# Editing a minibinder against the type VI secretion lipoprotein VasD

Target, VasD: MNRQRYLRLSIQALFLMAFALLSGCGSSSHSVPTHYSLVFRAHPQVNDAAPLKVRVLLLKSDADFMSADFYSLQNNAAGLLGGNLLNSDQFFLMPGQLNKALKGQTTPEARYIGILAEYQSLDGKKWRLSLPLPVPDEGHFYQIWQSSPDELKADIIADISGLRAVNE

Starting binder: MTIEELKEKYNMDGVDDEEVKEIVAKSVRKYGGLSKEEYRERMKRIYNGNVNESDLDELFEYLDALKDVKRSQ

Folding the sequences together gives this model.
């Protein structure tokens, strides 16, 4: 009789350990959202009061993006960036426009979001910006990200001097 | 359309009416006298050919909205 109870308790302990392992497999000390929202706004005089074409690039590495000349990126971003380019979106930002949201989804390989603004005149403008994405097992976010449970959010300004992320 | 309607359509509520009038005046002065074909060619040059037909339609709709606001003043 005691051996049968001992066997039942051993089986119950095995099931509890199996459930604990299954629960432990899902646990993580840190996670980051896999969705992002870039909220753009344009100065009323942006691009000499003309629509501004903006491209948003999901990148494995920003090295080629940040070293390339403007016209190479404008004309052949896919060829230049090759396998580092994971996704590409584009839109027009109208002078004085507020709260133009571009939403997207990261991948495990993504490390940066590149932003390219196709200004008519490049003279001294910051026409590109690279935003490093948070690292999953780090306990910190870059100051440019405002995060919620499911979403990374950043505010981007396009003005007469170029692009900037809204954080000091 | 009115300035208020333009501001609502393009989400420009943070821009005062005088700045909106300046945007309208500048764009209509630059482009308002162009035919649709001429405007589309000008936009292709500005964006170095990196615009498709849908982009050109969007840009023309924007210009047309600005012209309508100017006529309504």
């Amino acid at each position: 009789m005691n051996r049968q109870r001992y066997l039942r308790l051993s089986i119950q302990a095995l099931f509890l350990m199996a459930f604990a392992l299954l629960s432990g497999c899902g646990s993580s000390s840190h996670s980051v959202p896999t969705h992002y929202s870039l909220v753009f706004r344009a100065h009323p005089q942006v691009n000499d009061a003309a629509p501004l074409k903006v491209r948003v690039l999901l990148l494995k590495s920003d090295a080629d993006f940040m070293s390339a000349d403007f016209y190479s990126l404008q004309n052949n971003a896919a060829g230049l960036l090759g396998g580092n380019l994971l996704n590409s979106d584009q839109f027009f930002l109208m002078p004085g426009q507020l709260n133009k949201a571009l939403k997207g989804q990261t991948t495990p390989e993504a490390r940066y979001i590149g932003i390219l603004a196709e200004y008519q005149s490049l003279d001294g403008k910051k026409w590109r910006l690279s935003l490093p994405l948070p690292v999953p097992d780090e306990g910190h976010f870059y100051q440019i990200w405002q995060s919620s449970p499911d979403e990374l959010k950043a505010d981007i300004i396009a003005d007469i001097s170029g692009l900037r992320a809204v954080n000091e | 359309m009115t300035i208020e309607e333009l501001k609502e359509k393009y989400n420009m509520d943070g821009v005062d009416d005088e700045e909106v009038k300046e945007i309208v005046a500048k764009s209509v002065r630059k482009y308002g006298g162009l035919s649709k074909e001429e405007y589309r060619e000008r936009m292709k040059r500005i964006y170095n050919g990196n615009v498709n037909e849908s982009d050109l339609d969007e840009l023309f709709e924007y210009l047309d909205a600005l012209k309508d606001v100017k006529r309504s003043q």

All structures here are computed, and every statement about binding comes from a prediction rather than a measurement.

## Mutant 1: V15L

Binder V15 lies in the loop after helix 1, against target P44 and G96. With V15L in the sequence, predicted affinity is higher, and this becomes the best design so far.

L15 rests on G96. Elsewhere, binder S27, K30 and Y31 gain contacts along the target's D48–A50 loop, while binder E19 and E58 lose theirs. The longer side chain may seat helix 2 more favorably.

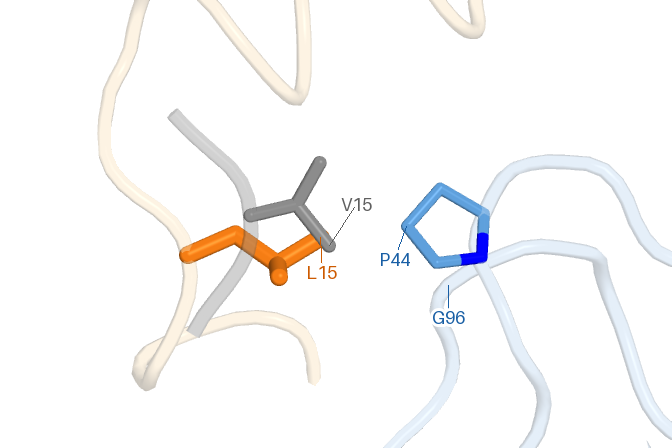
V15L beside target P44 and G96, with the old side chain gray, the new one orange and target residues blue. Each close-up shows one of several predicted models, with close polar atoms joined by dashes; only those that persist from model to model count as bonds in the text.

## Mutant 2: D55F

Binder D55, in helix 4, lies against target F92. The predicted verdict on D55F is that it destabilizes binding, so it is dropped.

F55 touches target Q90 as well as F92, yet the added contact does not help. With target Q90 and K53 nearby, this spot may suit an acidic side chain better than a bulky hydrophobic ring.

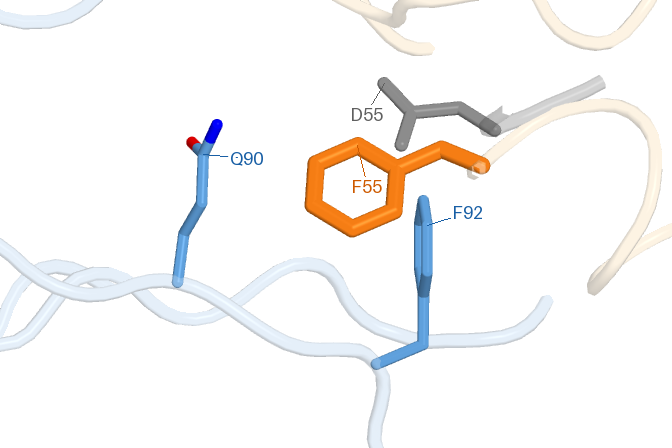
D55F with target Q90 and F92.

## Mutant 3: Y47L

Binder Y47, in helix 3, hydrogen-bonds to the backbone of target P51 and packs against K53 and F92. The Y47L variant is predicted to bind worse and is set aside.

Leucine still reaches K53 and F92, and its backbone bonds to target Q74, but the P51 bond disappears. Losing the hydroxyl, the broad aromatic face or both could explain the decline.

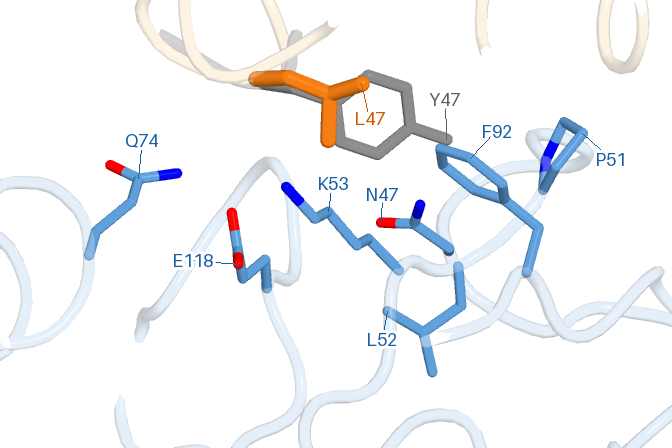
Y47L among target residues including P51, K53, Q74 and F92.

## Mutant 4: Y10M+Y62F

Binder Y10, in helix 1, covers target M94 and makes a backbone hydrogen bond to Q97. Binder Y62, in helix 4, touches target P51, M94 and P95. In the model, Y10M+Y62F appears to compromise binding severely, and neither edit is kept.

M10 only grazes M94, and F62 loses P95. Several contacts elsewhere also vanish. The two tyrosines probably enclose the hydrophobic M94 together, but their separate contributions are unknown.

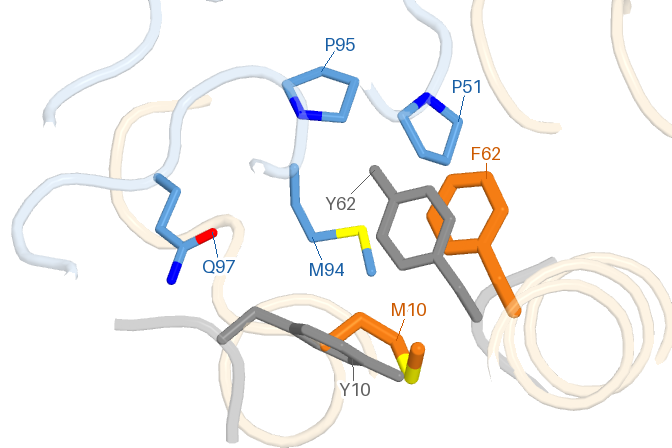
Y10M and Y62F around target P51, M94, P95 and Q97.

## Mutant 5: Y10H+I23V

This mutant edits binder Y10, the partner of target M94 and Q97, along with I23, which rests on target P44 and P95 from helix 2. Once both edits are in, affinity is expected to be lower, so the pair is discarded.

H10 hardly reaches M94 or Q97, and the shorter V23 keeps only P44. Both replacements of Y10 loosen contact with M94, suggesting that tyrosine's size matters, although neither is tested alone.

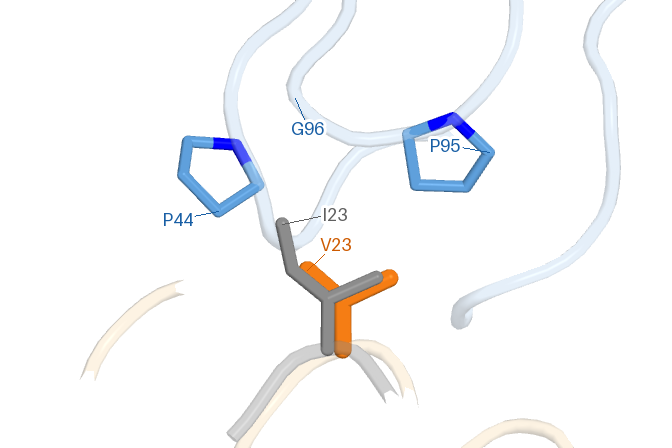
I23V near target P44, P95 and G96.

## Mutant 6: L15F+S27E

Binder L15 sits on target G96, and S27, in helix 2, hydrogen-bonds to the backbone of target A49. The computed verdict on L15F+S27E is strongly destabilizing for binding, and both edits are rejected.

The model cannot place this binder with confidence, so no new contacts can be trusted. Phenylalanine might crowd the target's loops, or glutamate might be repelled by target D48, but both ideas are conjecture.

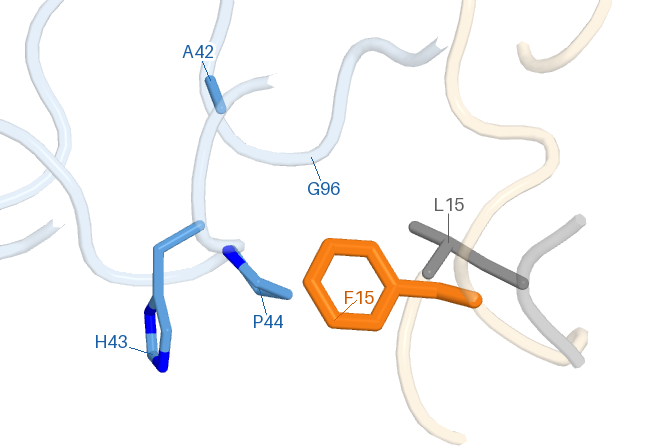
L15F, overlaid on the earlier design's pose, near target A42, H43, P44 and G96.

## Mutant 7: Y31Q

Binder Y31, in helix 2, lies over target A49 and A50. The Y31Q variant probably binds worse, according to the prediction, and tyrosine stays.

Q31 makes no lasting contact with the target. Two alanines offer a small nonpolar surface, which a flat ring likely covers better than a flexible amide does.

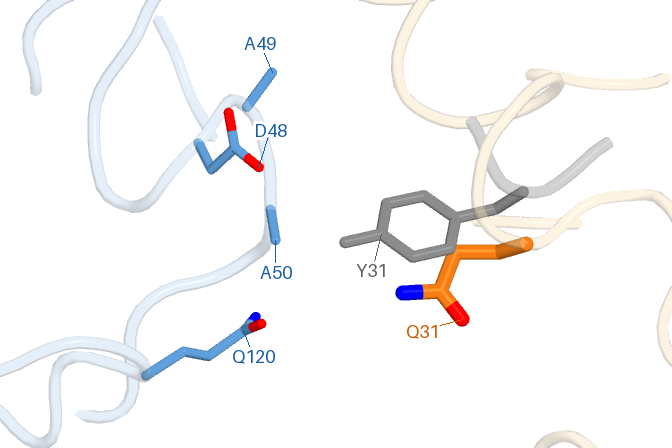
Y31Q with target D48, A49, A50 and Q120.

## Mutant 8: N48V+V51Q

Both positions are in the binder's loop between helices 3 and 4. N48 lightly touches target Y71, Q74 and N75, and V51 brushes target F92. In the calculation, N48V+V51Q appears to damage binding greatly, so it is not carried forward.

V48 remains marginal and Q51 has no stable partner. More tellingly, the unedited binder N50 loses its hydrogen bonds to target K53 and N75. One or both edits may reshape the loop, since asparagine tolerates backbone angles that valine disfavors.

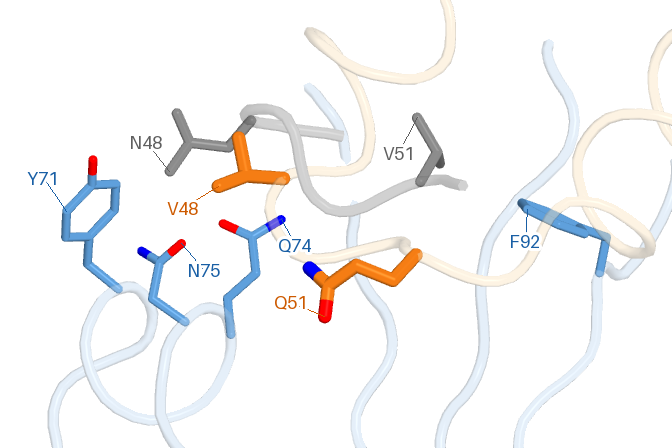
N48V and V51Q near target Y71, Q74, N75 and F92.

## Mutant 9: K30Y

Binder K30, in helix 2, touches target D48 and forms a salt bridge with it. With K30Y in place, predicted affinity is essentially unchanged, and the best design so far keeps lysine.

Y30 lies against target D48 and A49. The added packing may offset the lost charge pair, or the salt bridge may contribute little.

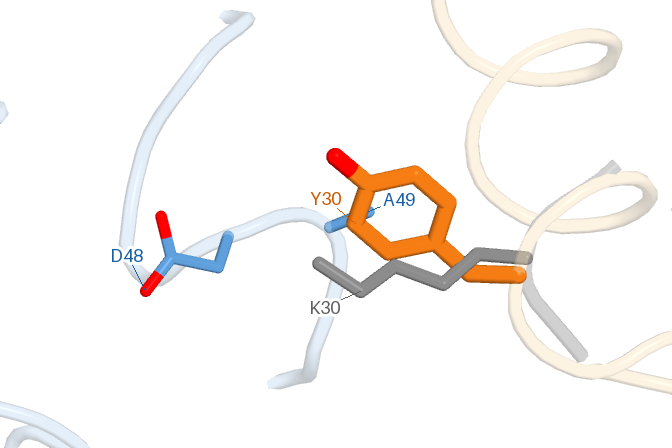
K30Y with target D48 and A49.

## Mutant 10: K26R+I46M

Binder K26, in helix 2, hydrogen-bonds to target Q45 and touches A49. Binder I46, in helix 3, meets target Q120. The predicted verdict on K26R+I46M is stabilizing for binding, and the pair joins V15L in the best design so far.

R26 packs against Q45 and A49, while M46 reaches target A50 as well as Q120. Binder K30 now bonds to the backbone of target D48. Longer, flexible side chains may fit this loop more closely, though neither edit can be credited alone.

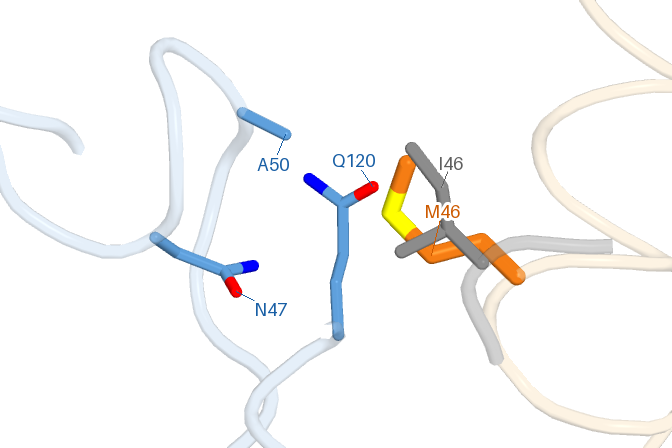
I46M with target N47, A50 and Q120.

## Mutant 11: S54A

Binder S54, in helix 4, has no consistent contact with the target. The S54A variant is predicted to bind about equally and is not adopted.

A54 makes no such contact either, which probably explains the tolerance. Binder N11 and R26 each lose an interaction at no evident cost.

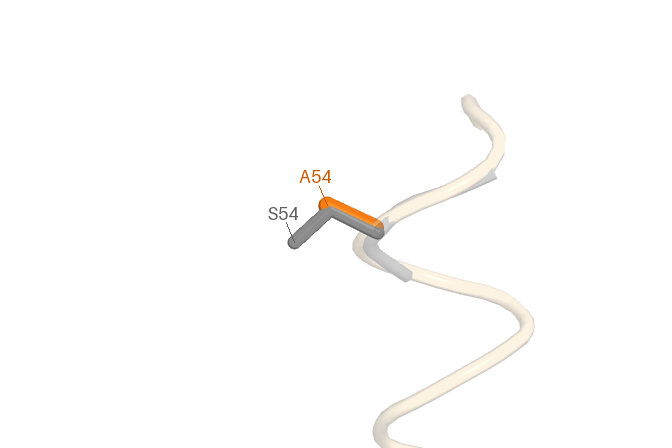
S54A, with no target residue close enough to draw.

## Mutant 12: I23V+Y47F

Binder I23 contacts target P44 and P95, while binder Y47 bonds to the target's P51 backbone and leans on K53 and F92. In the model, I23V+Y47F appears neutral for binding, so the best design so far stands.

V23 holds both prolines this time. F47 gives up the hydrogen bond but keeps K53 and F92 and adds target E118. Compared with Y47L, this suggests that the ring matters more than the hydroxyl. Valine's tolerance here also casts suspicion on Y10H in mutant 5, although the surrounding sequence differs.

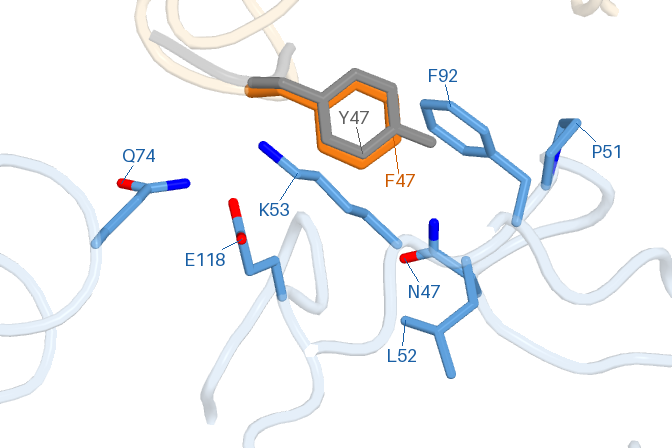
Y47F among target residues including P51, K53, F92 and E118.

## Mutant 13: Y39H+N50D

Binder Y39, in helix 3, skims target P51. Binder N50, in the loop after that helix, hydrogen-bonds to target K53, Q74 and N75. Once Y39H+N50D is introduced, predicted affinity is much lower, and the pair is dropped.

H39 loses regular contact. D50 keeps its backbone bond to K53 and gains a salt bridge with target R55, but loses Q74 and N75. Unlike asparagine, aspartate cannot donate a side-chain hydrogen bond, which may account for part of the decline. Binder Y10 also leaves target M94, and Y39H may share the blame.

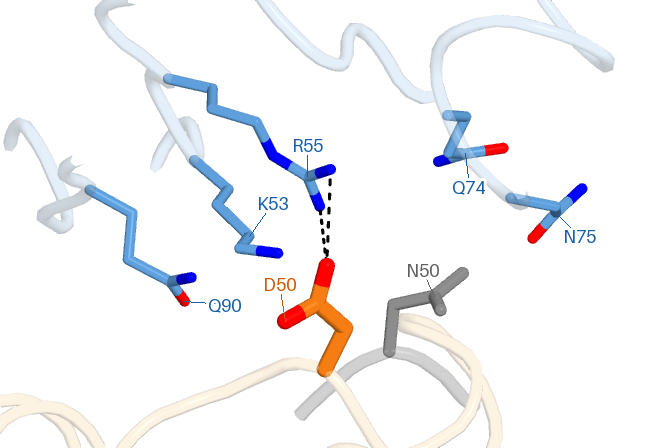
N50D with target K53, R55, Q74, N75 and Q90.

## Mutant 14: N11Q+D55E

Binder N11, just after helix 1, touches target L98 and makes two hydrogen bonds to its backbone. Binder D55 rests on target F92. The computed verdict on N11Q+D55E is neutral for binding, and neither edit is retained.

Q11 preserves the backbone-to-backbone bond with L98 and adds a bond to target Q97. E55 keeps F92, forms a salt bridge with target K53 and hydrogen-bonds to Q90. These polar contacts may merely replace bonds to water, or the two edits may offset each other.

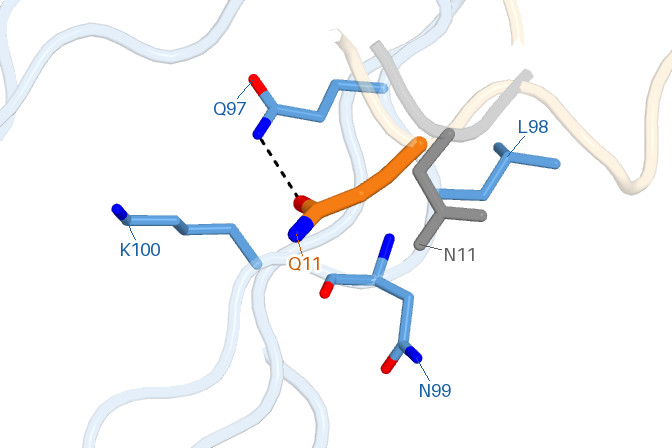
N11Q beside target Q97, L98, N99 and K100.

## Mutant 15: V51L

Binder V51, in the loop before helix 4, only just reaches target F92. The V51L variant is expected to bind about as well, so valine stays.

L51 packs more fully against F92, but binder N11, L15 and R26 each lose a contact while others appear. The gains and losses may balance.

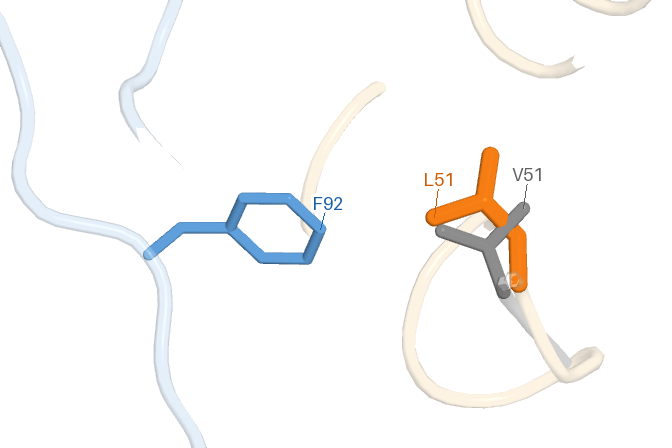
V51L next to target F92.

## The best design and what VasD favors

The best design overall carries V15L+K26R+I46M. It is predicted to bind better than the starting binder, with a confidently modelled interface.

Final sequence: MTIEELKEKYNMDGLDDEEVKEIVARSVRKYGGLSKEEYRERMKRMYNGNVNESDLDELFEYLDALKDVKRSQ

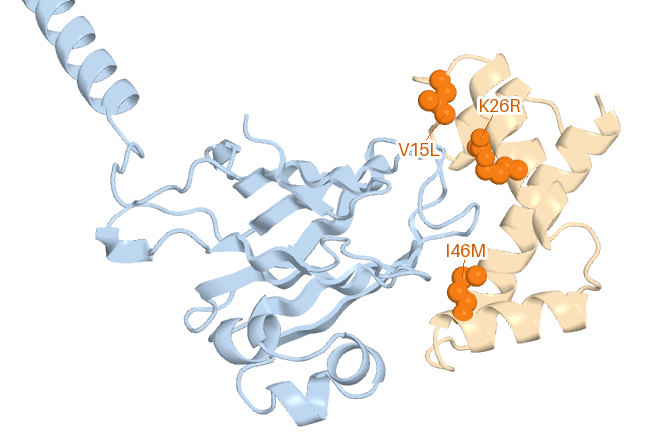
The final complex, with the target pale blue, the binder pale orange and side chains that differ from the start as orange spheres.

The predictions favor hydrophobic cover for the target's P51, F92, M94 and P95. On the binder, that means an aromatic ring at 47, leucine at 59 and, judging from paired edits, tyrosines at 10 and 62. Target P44 and G96 suit leucine at binder position 15, with an aliphatic residue alongside at 23.

Along the target's Q45–A50 loop, the models favor binder Y31, S27 and the pair R26 and M46, while position 30 accepts lysine or tyrosine. Hydrogen bonds complete the interface, from binder N11 to target L98 and from binder N48 and N50 to the target's K53, Q74 and N75 region. Binder position 55 appears to prefer an acidic side chain.

The predictions argue against leucine at binder position 47, glutamine at 31, phenylalanine at 55, the L15F+S27E pair and edits that disrupt the bonds of N50. An extra contact or salt bridge does not by itself mean better predicted binding.